Engineer: The target is an ASCH domain-containing protein: MLYFAAVRRIARMGSMQPELSWPFEGEVFPQGLLAVVQKTVSAGEFPALTVIHDDEGDWLVSDGVHDPNDGASKLRHLHHVVDLDPSLARLATMPPGHVAWRATRYDVWTIEEWTYPDE

The starting nanobody is: QLQLVESGGGLVQPGGSLRLSCEASGFNVHIFPMYWYRQAPGKQRELVAFISQVGNTTYADSVKGRFTISRDNAKNTVYLQMNSLRPEDTAIYYCVTSVFRSGREIEYWGKGTPVTVSS

A model of the two together, with the target as the first chain:
Amino acid sequence: MLYFAAVRRIARMGSMQPELSWPFEGEVFPQGLLAVVQKTVSAGEFPALTVIHDDEGDWLVSDGVHDPNDGASKLRHLHHVVDLDPSLARLATMPPGHVAWRATRYDVWTIEEWTYPDE
Amino acid sequence: QLQLVESGGGLVQPGGSLRLSCEASGFNVHIFPMYWYRQAPGKQRELVAFISQVGNTTYADSVKGRFTISRDNAKNTVYLQMNSLRPEDTAIYYCVTSVFRSGREIEYWGKGTPVTVSS
Repeated sequence: MLYFAAVRRIARMGSMQPELSWPFEGEVFPQGLLAVVQKTVSAGEFPALTVIHDDEGDWLVSDGVHDPNDGASKLRHLHHVVDLDPSLARLATMPPGHVAWRATRYDVWTIEEWTYPDE
Repeated sequence: QLQLVESGGGLVQPGGSLRLSCEASGFNVHIFPMYWYRQAPGKQRELVAFISQVGNTTYADSVKGRFTISRDNAKNTVYLQMNSLRPEDTAIYYCVTSVFRSGREIEYWGKGTPVTVSS
């Protein structure tokens, strides 16, 4: 029985460097912080509509429009993604275990508690 | 705990219609990609339909114009409206979501609901 089709993986990163741990100094994303970023967002083709800060300290960024599992999400420095879309900058103060989402690039972020479905 | 529970399958004549439901618990369908897959006897599972956070949809070519995926966030439920059913639509239909966790894509599958299209 095949219940798994894990096609894309990233290396676990960053939690071994204290300056990359939340809460971030100055309420800004550190330059060395990596996130899983959907290709459409990292290429600047579509805005980020969903940002997750999970309970393990990882960050995930997606456009909320295209299938995020269609082969396209990769590790990127989150700072570079913020350079492309400055509206993400305020999310540096979002604690772990939370998701930020919005309906369009022009809407304010809605932030709510979030956990993986099997927790 | 996560559960995806499909319902609405059954026996139907060619040209008929069915509406499948997928009720989710343990997570919010409005912030995850939601999918319908199907598996016919002796065949590989195939993606049938996708709905994004913002309601963007895509379909397998074999079902375009006949099937519609939709979501009711208040009921935490995803639907698949299947019209103009054909014998080749006979399969077990699965509701699916996926997330990244610890750098890996993890898929969550329901038990499936069988659909038989036969005279």

Analyst: All structures and effects on binding here are computed predictions, not measurements.

Engineer: Numbering sequentially along each chain, what happens with binder swaps S to Y at position 98 and R to W at position 104?

Analyst: Predicted affinity decreases, so the start remains the reference. In CDR3, S98 hydrogen-bonds to target N69 and R104 rests against target R9. The variant cannot be placed reliably, so crowding by the new rings is only a guess.

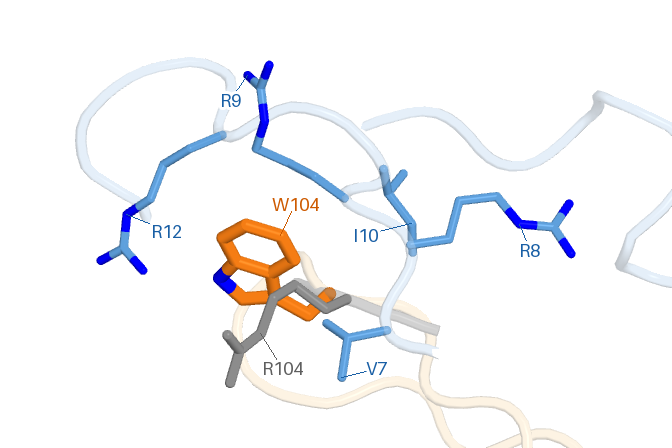
R to W at position 104, with the old side chain gray, the new one orange and target residues, including R8 and R9, blue. The close-ups each come from a single predicted structure, whose polar contacts are dashed; the text goes by what most predictions agree on, which may be fewer bonds.

Engineer: What about S to D at position 52 with S to A at position 98?

Analyst: The pair is predicted to weaken binding. It removes hydroxyls that bond CDR2's S52 to the backbone of target G64 and V65, and binder S98 to target N69. Aspartate may suit backbone carbonyls poorly, but there is no dependable pose to check.

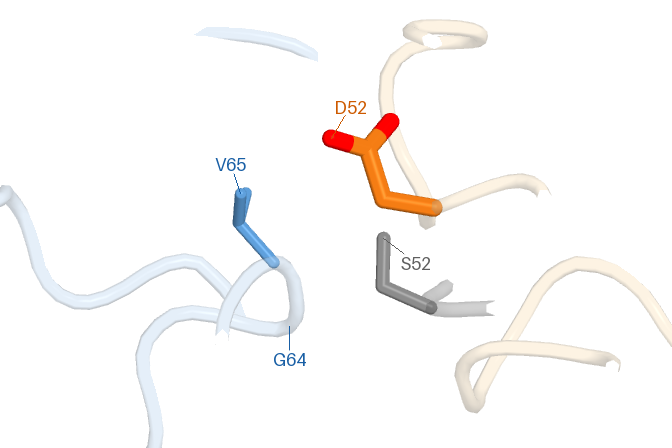
S to D at position 52, beside target G64 and V65.

Engineer: And I to L at position 31?

Analyst: The modelled interface improves, and this becomes the reference. In CDR1, isoleucine touches target W101, whereas leucine meets target V99, E112 and W114. Its branching, farther from the backbone, may fit this largely hydrophobic patch better. The binder shifts, and the gain comes despite its S52 and Q53 losing hydrogen bonds.

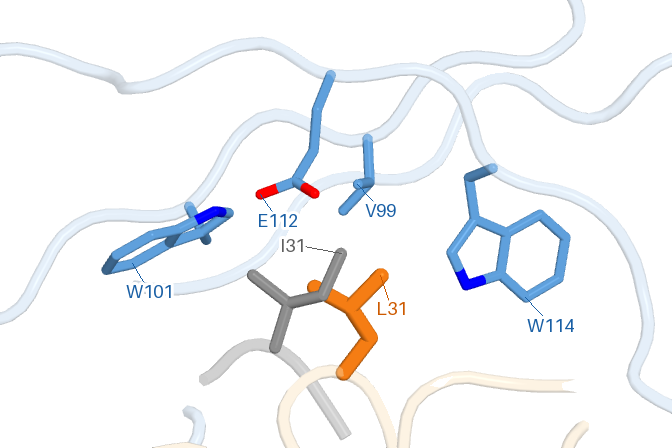
I to L at position 31, among target V99, W101, E112 and W114.

Engineer: Next is F to M at position 27 with R to L at position 104.

Analyst: Predicted affinity is about the same, and the reference stays. In a shifted pose, CDR1's M27 only grazes target P117, where phenylalanine sat snugly. Binder R104 hardly reached target A11, while leucine lies along target V7, R8 and R9. Loss and gain may cancel.

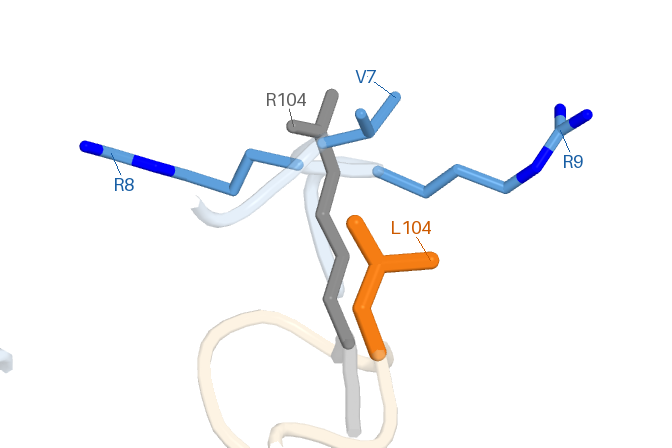
R to L at position 104, near target V7, R8 and R9, with the old binder overlaid on the new pose.

Engineer: Does T to N at position 58 matter?

Analyst: The modelled interface is neither better nor worse, so threonine stays. This CDR2 position goes from no lasting contact to brushing target V65, which suggests it is peripheral. The pose moves, trading contacts elsewhere without net benefit.

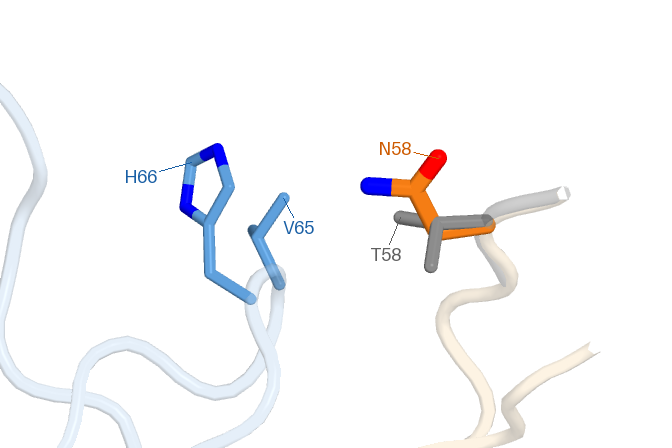
T to N at position 58, near target V65 and H66, with the old binder overlaid on the new pose.

Engineer: How about F to K at position 50 and I to K at position 106?

Analyst: Predicted affinity decreases sharply, and no trustworthy pose emerges. CDR2's F50 lies against target H66 and D67, while CDR3's I106 merely skims target A11. Losing the ring is the likelier cause, though the swaps are not separated.

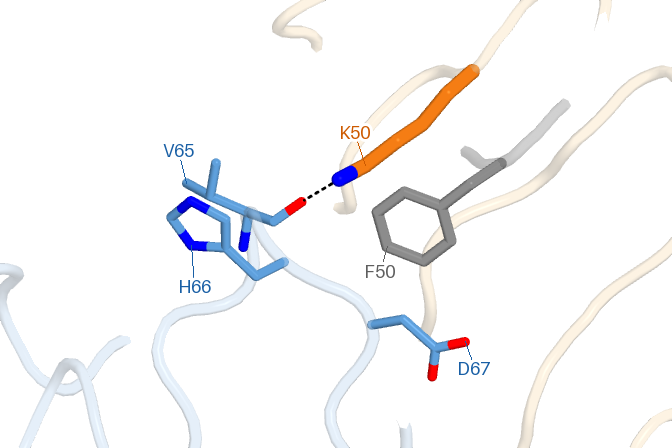
F to K at position 50, beside target V65, H66 and D67.

Engineer: What of V to H at position 54 with V to T at position 99?

Analyst: The modelled interface improves greatly, and both enter the reference. In CDR2, histidine keeps valine's backbone bond to target G64, reaches target L49 and A103, and adds hydrogen bonds to the backbone of target G64 and R102. In CDR3, threonine retains target Y116 but loses W114. A ring that also hydrogen-bonds plausibly suits the exposed backbone, though credit belongs to the pair.

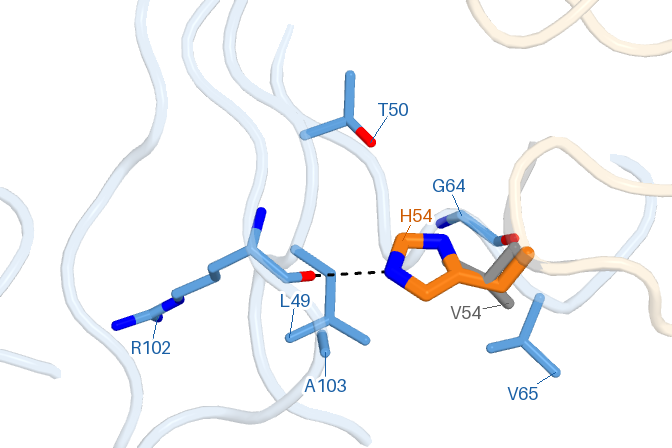
V to H at position 54, among target L49, G64, R102 and A103.

Engineer: Now H to V at position 54, with E to Y at position 105?

Analyst: This is predicted to impair binding. Valine gives up histidine's side-chain hydrogen bonds and its contact with target A103. In CDR3, glutamate bonded to target N69, while tyrosine leans on it and bonds to target S73 and the P68 backbone. Those additions apparently cannot make up for the histidine.

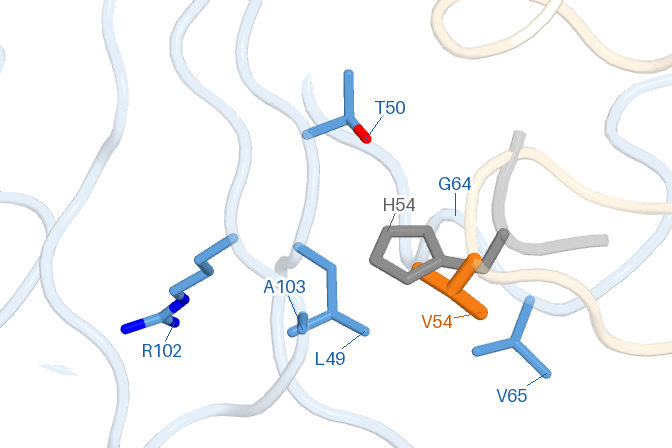
H to V at position 54, among target L49, G64, V65 and A103.

Engineer: What comes of F to Y at position 32 and G to L at position 103?

Analyst: The modelled interface deteriorates badly. In CDR1, tyrosine keeps phenylalanine's contacts with target W114 and P117, adding hydrogen bonds to W114 and the target's T115 backbone. In CDR3, glycine grazed target M16 and V36, whereas leucine meets target L75. These contacts do not explain the drop.

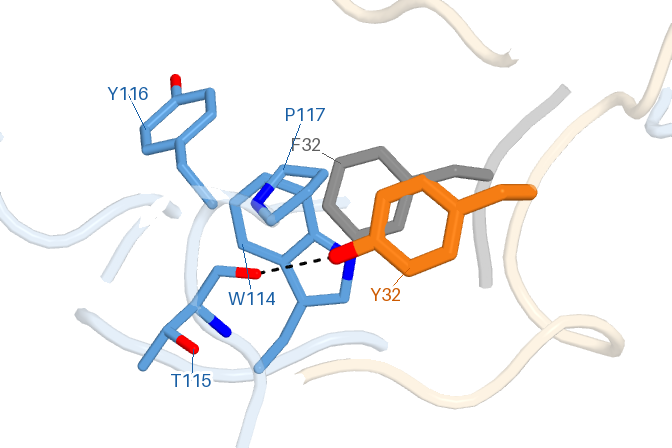
F to Y at position 32, beside target W114, T115 and P117.

Engineer: And Q to M at position 53 with E to Y at position 105?

Analyst: Predicted affinity increases, making this the reference. CDR2's position 53 moves from target G64 to T50 and W101, where a flexible, nonpolar chain should be comfortable. Binder Y105 spreads over target N69 and D70, while hydrogen bonds to N69 from binder positions 35, 98 and 105 disappear. Better packing may outweigh them, but neither swap is isolated.

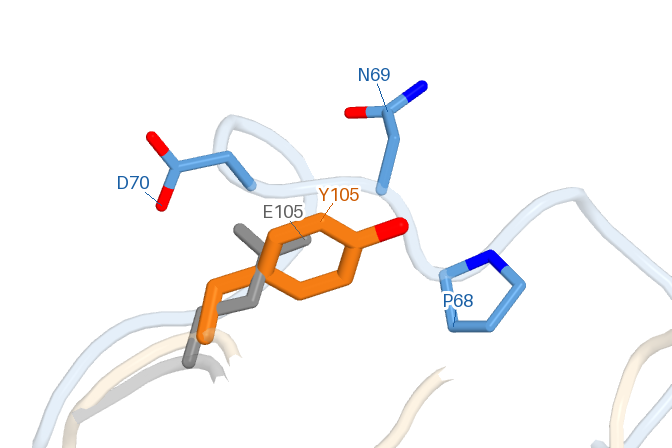
E to Y at position 105, beside target P68, N69 and D70.

Engineer: Then M to L at position 53 and H to V at position 54?

Analyst: Together they are predicted to weaken binding. The pose shifts, with leucine keeping target W101 but losing T50. Valine still touches target L49 and G64, yet the bonds to the backbone of target G64 and R102 are gone, again suggesting that histidine matters.

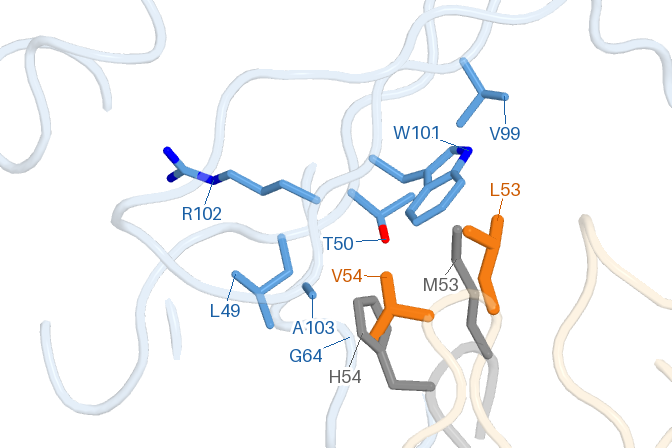
M to L at position 53 and H to V at position 54, near target T50, G64 and W101.

Engineer: What about F to M at position 100 with Y to N at position 105?

Analyst: Predicted affinity decreases steeply. CDR3's F100 nestles among target V36, L60 and S73, with a backbone hydrogen bond to target Y116, and methionine keeps only L60. Asparagine scarcely reaches target N69 and loses D70. Both sites seem to need more surface than these side chains offer.

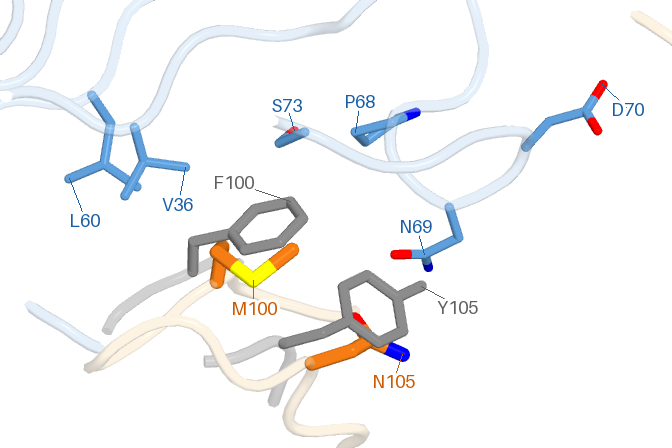
F to M at position 100 and Y to N at position 105, near target V36, L60 and N69.

Engineer: How does S to G at position 52 fare with T to E at position 99?

Analyst: The variant is predicted to impair binding severely, and its placement is uncertain. Glycine removes the hydroxyl that bonds to target G64's backbone, and glutamate brings a charge where threonine touches target Y116. Either could be responsible.

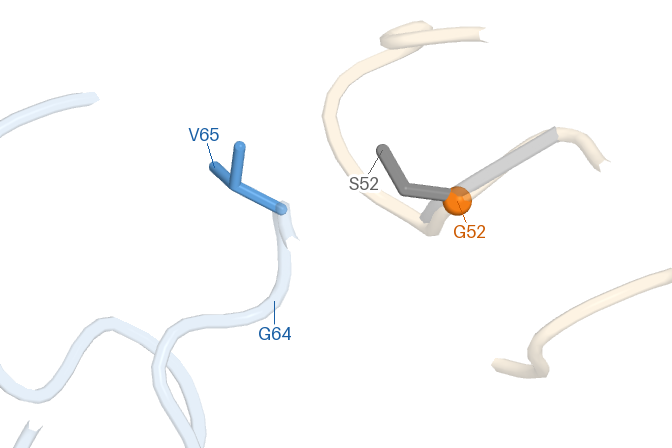
S to G at position 52, beside target G64 and V65, with the variant overlaid on the earlier pose.

Engineer: And Y to L at position 108 alone?

Analyst: The modelled interface deteriorates markedly. This CDR3 tyrosine covers target P117 and D118, while leucine reaches only P117. The binder shifts, its F27 leaving target P117 and its F100 leaving target L60. The ring may therefore brace the wider interface.

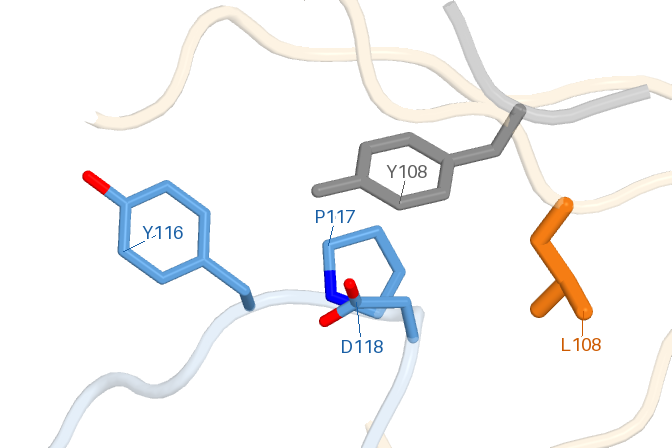
Y to L at position 108, beside target Y116, P117 and D118.

Engineer: What follows from N to L at position 56 and T to W at position 99?

Analyst: Predicted affinity decreases. In CDR2, leucine touches target V65 as asparagine did. Tryptophan extends beyond target Y116 to P117 and D118, but binder F50 loses target P68, and binder H54 loses target V65 and A103. The added bulk may nudge CDR2 out of place.

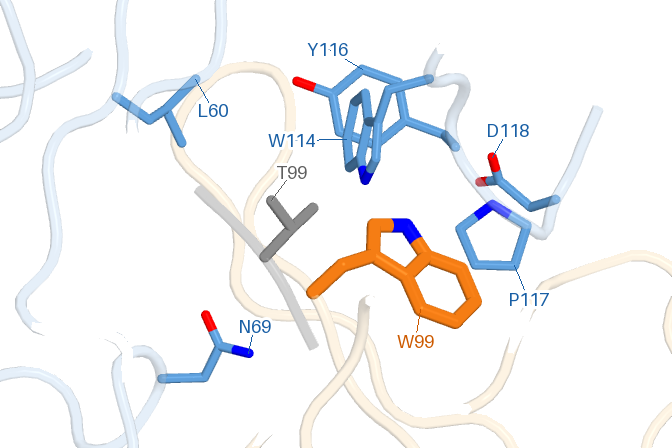
T to W at position 99, near target Y116, P117 and D118.

Engineer: Consider Y to R at position 105 with Y to I at position 108.

Analyst: That is predicted to weaken binding. Arginine hydrogen-bonds to target N69 but loses D70, and isoleucine keeps target P117 but loses D118. Binder Y35 and S98 also regain bonds to target N69, seemingly too little to replace the rings.

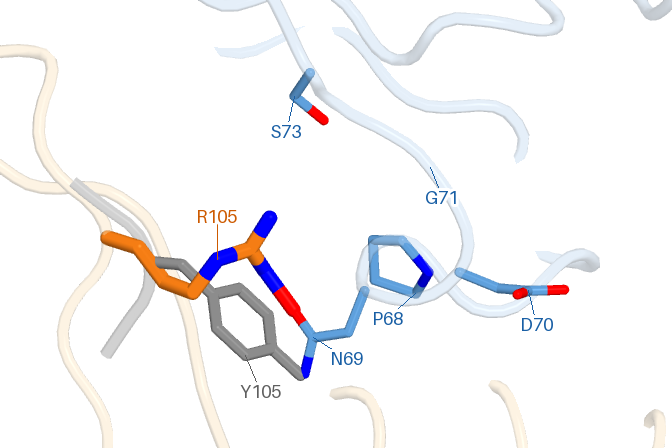
Y to R at position 105, near target P68, N69 and D70.

Engineer: What about F to Y at position 100 and R to Y at position 101?

Analyst: Predicted affinity decreases greatly, with no reliable pose to inspect. CDR3's R101 forms salt bridges with target E56, D118 and E119, which neutral tyrosine cannot replace. A hydroxyl at position 100 may also sit poorly against nonpolar target V36 and L60.

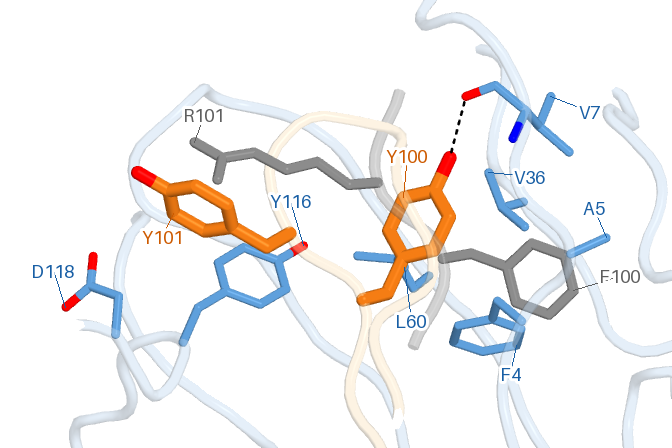
F to Y at position 100 and R to Y at position 101, near target V36, L60, Y116 and D118.

Engineer: And F to Y at position 32 with Y to M at position 105?

Analyst: The modelled interface deteriorates severely. Binder Y32 again adds bonds to target W114 and T115, while methionine keeps target N69 but loses D70. Both variants carrying Y32 fare badly, hinting that its hydroxyl is costly to bury, though it never appears alone.

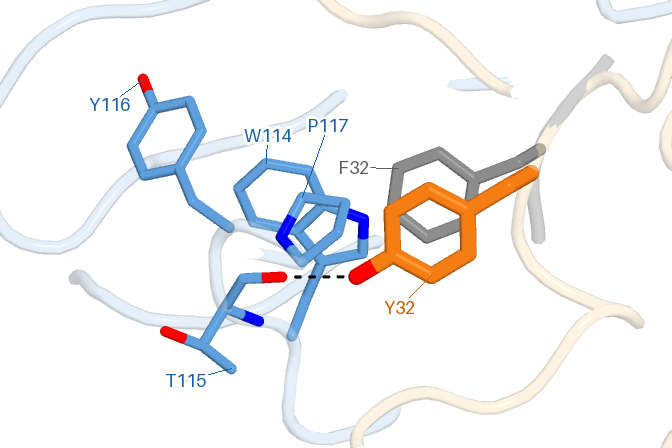
F to Y at position 32, near target W114, T115 and P117.

Engineer: What does Y to L at position 105 do by itself?

Analyst: It is predicted to impair binding. Leucine holds target N69 but not D70, and binder S102 loses target M13. Bonds from binder Y35 and S98 to target N69 return without rescuing it, so tyrosine's broad face appears more valuable.

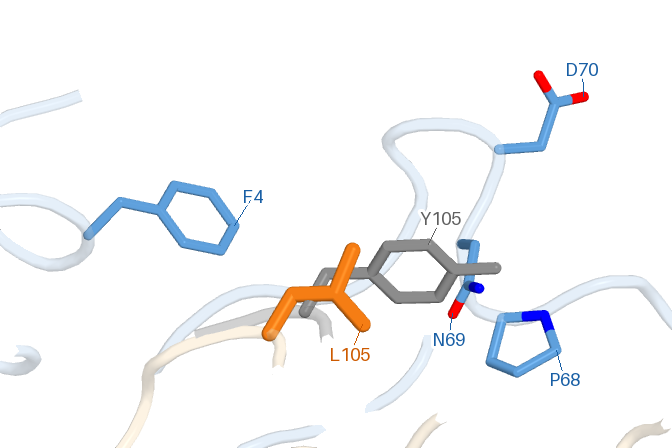
Y to L at position 105, beside target P68, N69 and D70.

Engineer: Which design comes out best overall?

Analyst: The reference carrying I to L at position 31, Q to M at 53, V to H at 54, V to T at 99 and E to Y at 105. The combination is predicted to strengthen binding greatly over the start, with a confidently modelled interface.

Its sequence is: QLQLVESGGGLVQPGGSLRLSCEASGFNVHLFPMYWYRQAPGKQRELVAFISMHGNTTYADSVKGRFTISRDNAKNTVYLQMNSLRPEDTAIYYCVTSTFRSGRYIEYWGKGTPVTVSS

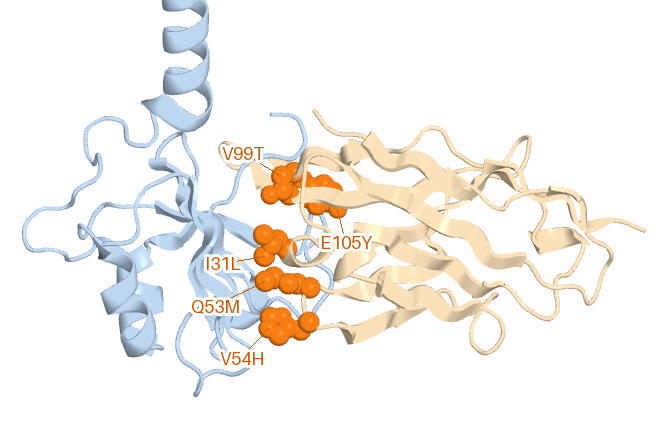
The whole final complex, with the target pale blue, the binder pale orange and side chains that differ from the start as orange spheres.

Engineer: So what does this target want from a binder?

Analyst: The predictions favor broad, well-fitted side chains against its strands and loops. Single swaps give the clearest evidence: leucine at 31 against target V99 and W114, tyrosine at 105 over target N69 and D70, and tyrosine at 108 over target P117 and D118.

Paired swaps support the rest less directly. In CDR1 and CDR2, they favor phenylalanine at 32 and 50, methionine at 53 against target W101, and serine at 52 and histidine at 54 to bond with the backbone around target G64. In CDR3, they favor a compact threonine at 99, phenylalanine at 100 against target V36 and L60, and arginine at 101 facing the target's acidic E56, D118 and E119.

They argue against replacing the rings at 100, 105 and 108 with nonaromatic chains, putting charges at 50, 52 or 99, and adding hydroxyls at 32 or 100. Extra hydrogen bonds alone are a poor guide, since several variants gain them while predicted affinity decreases.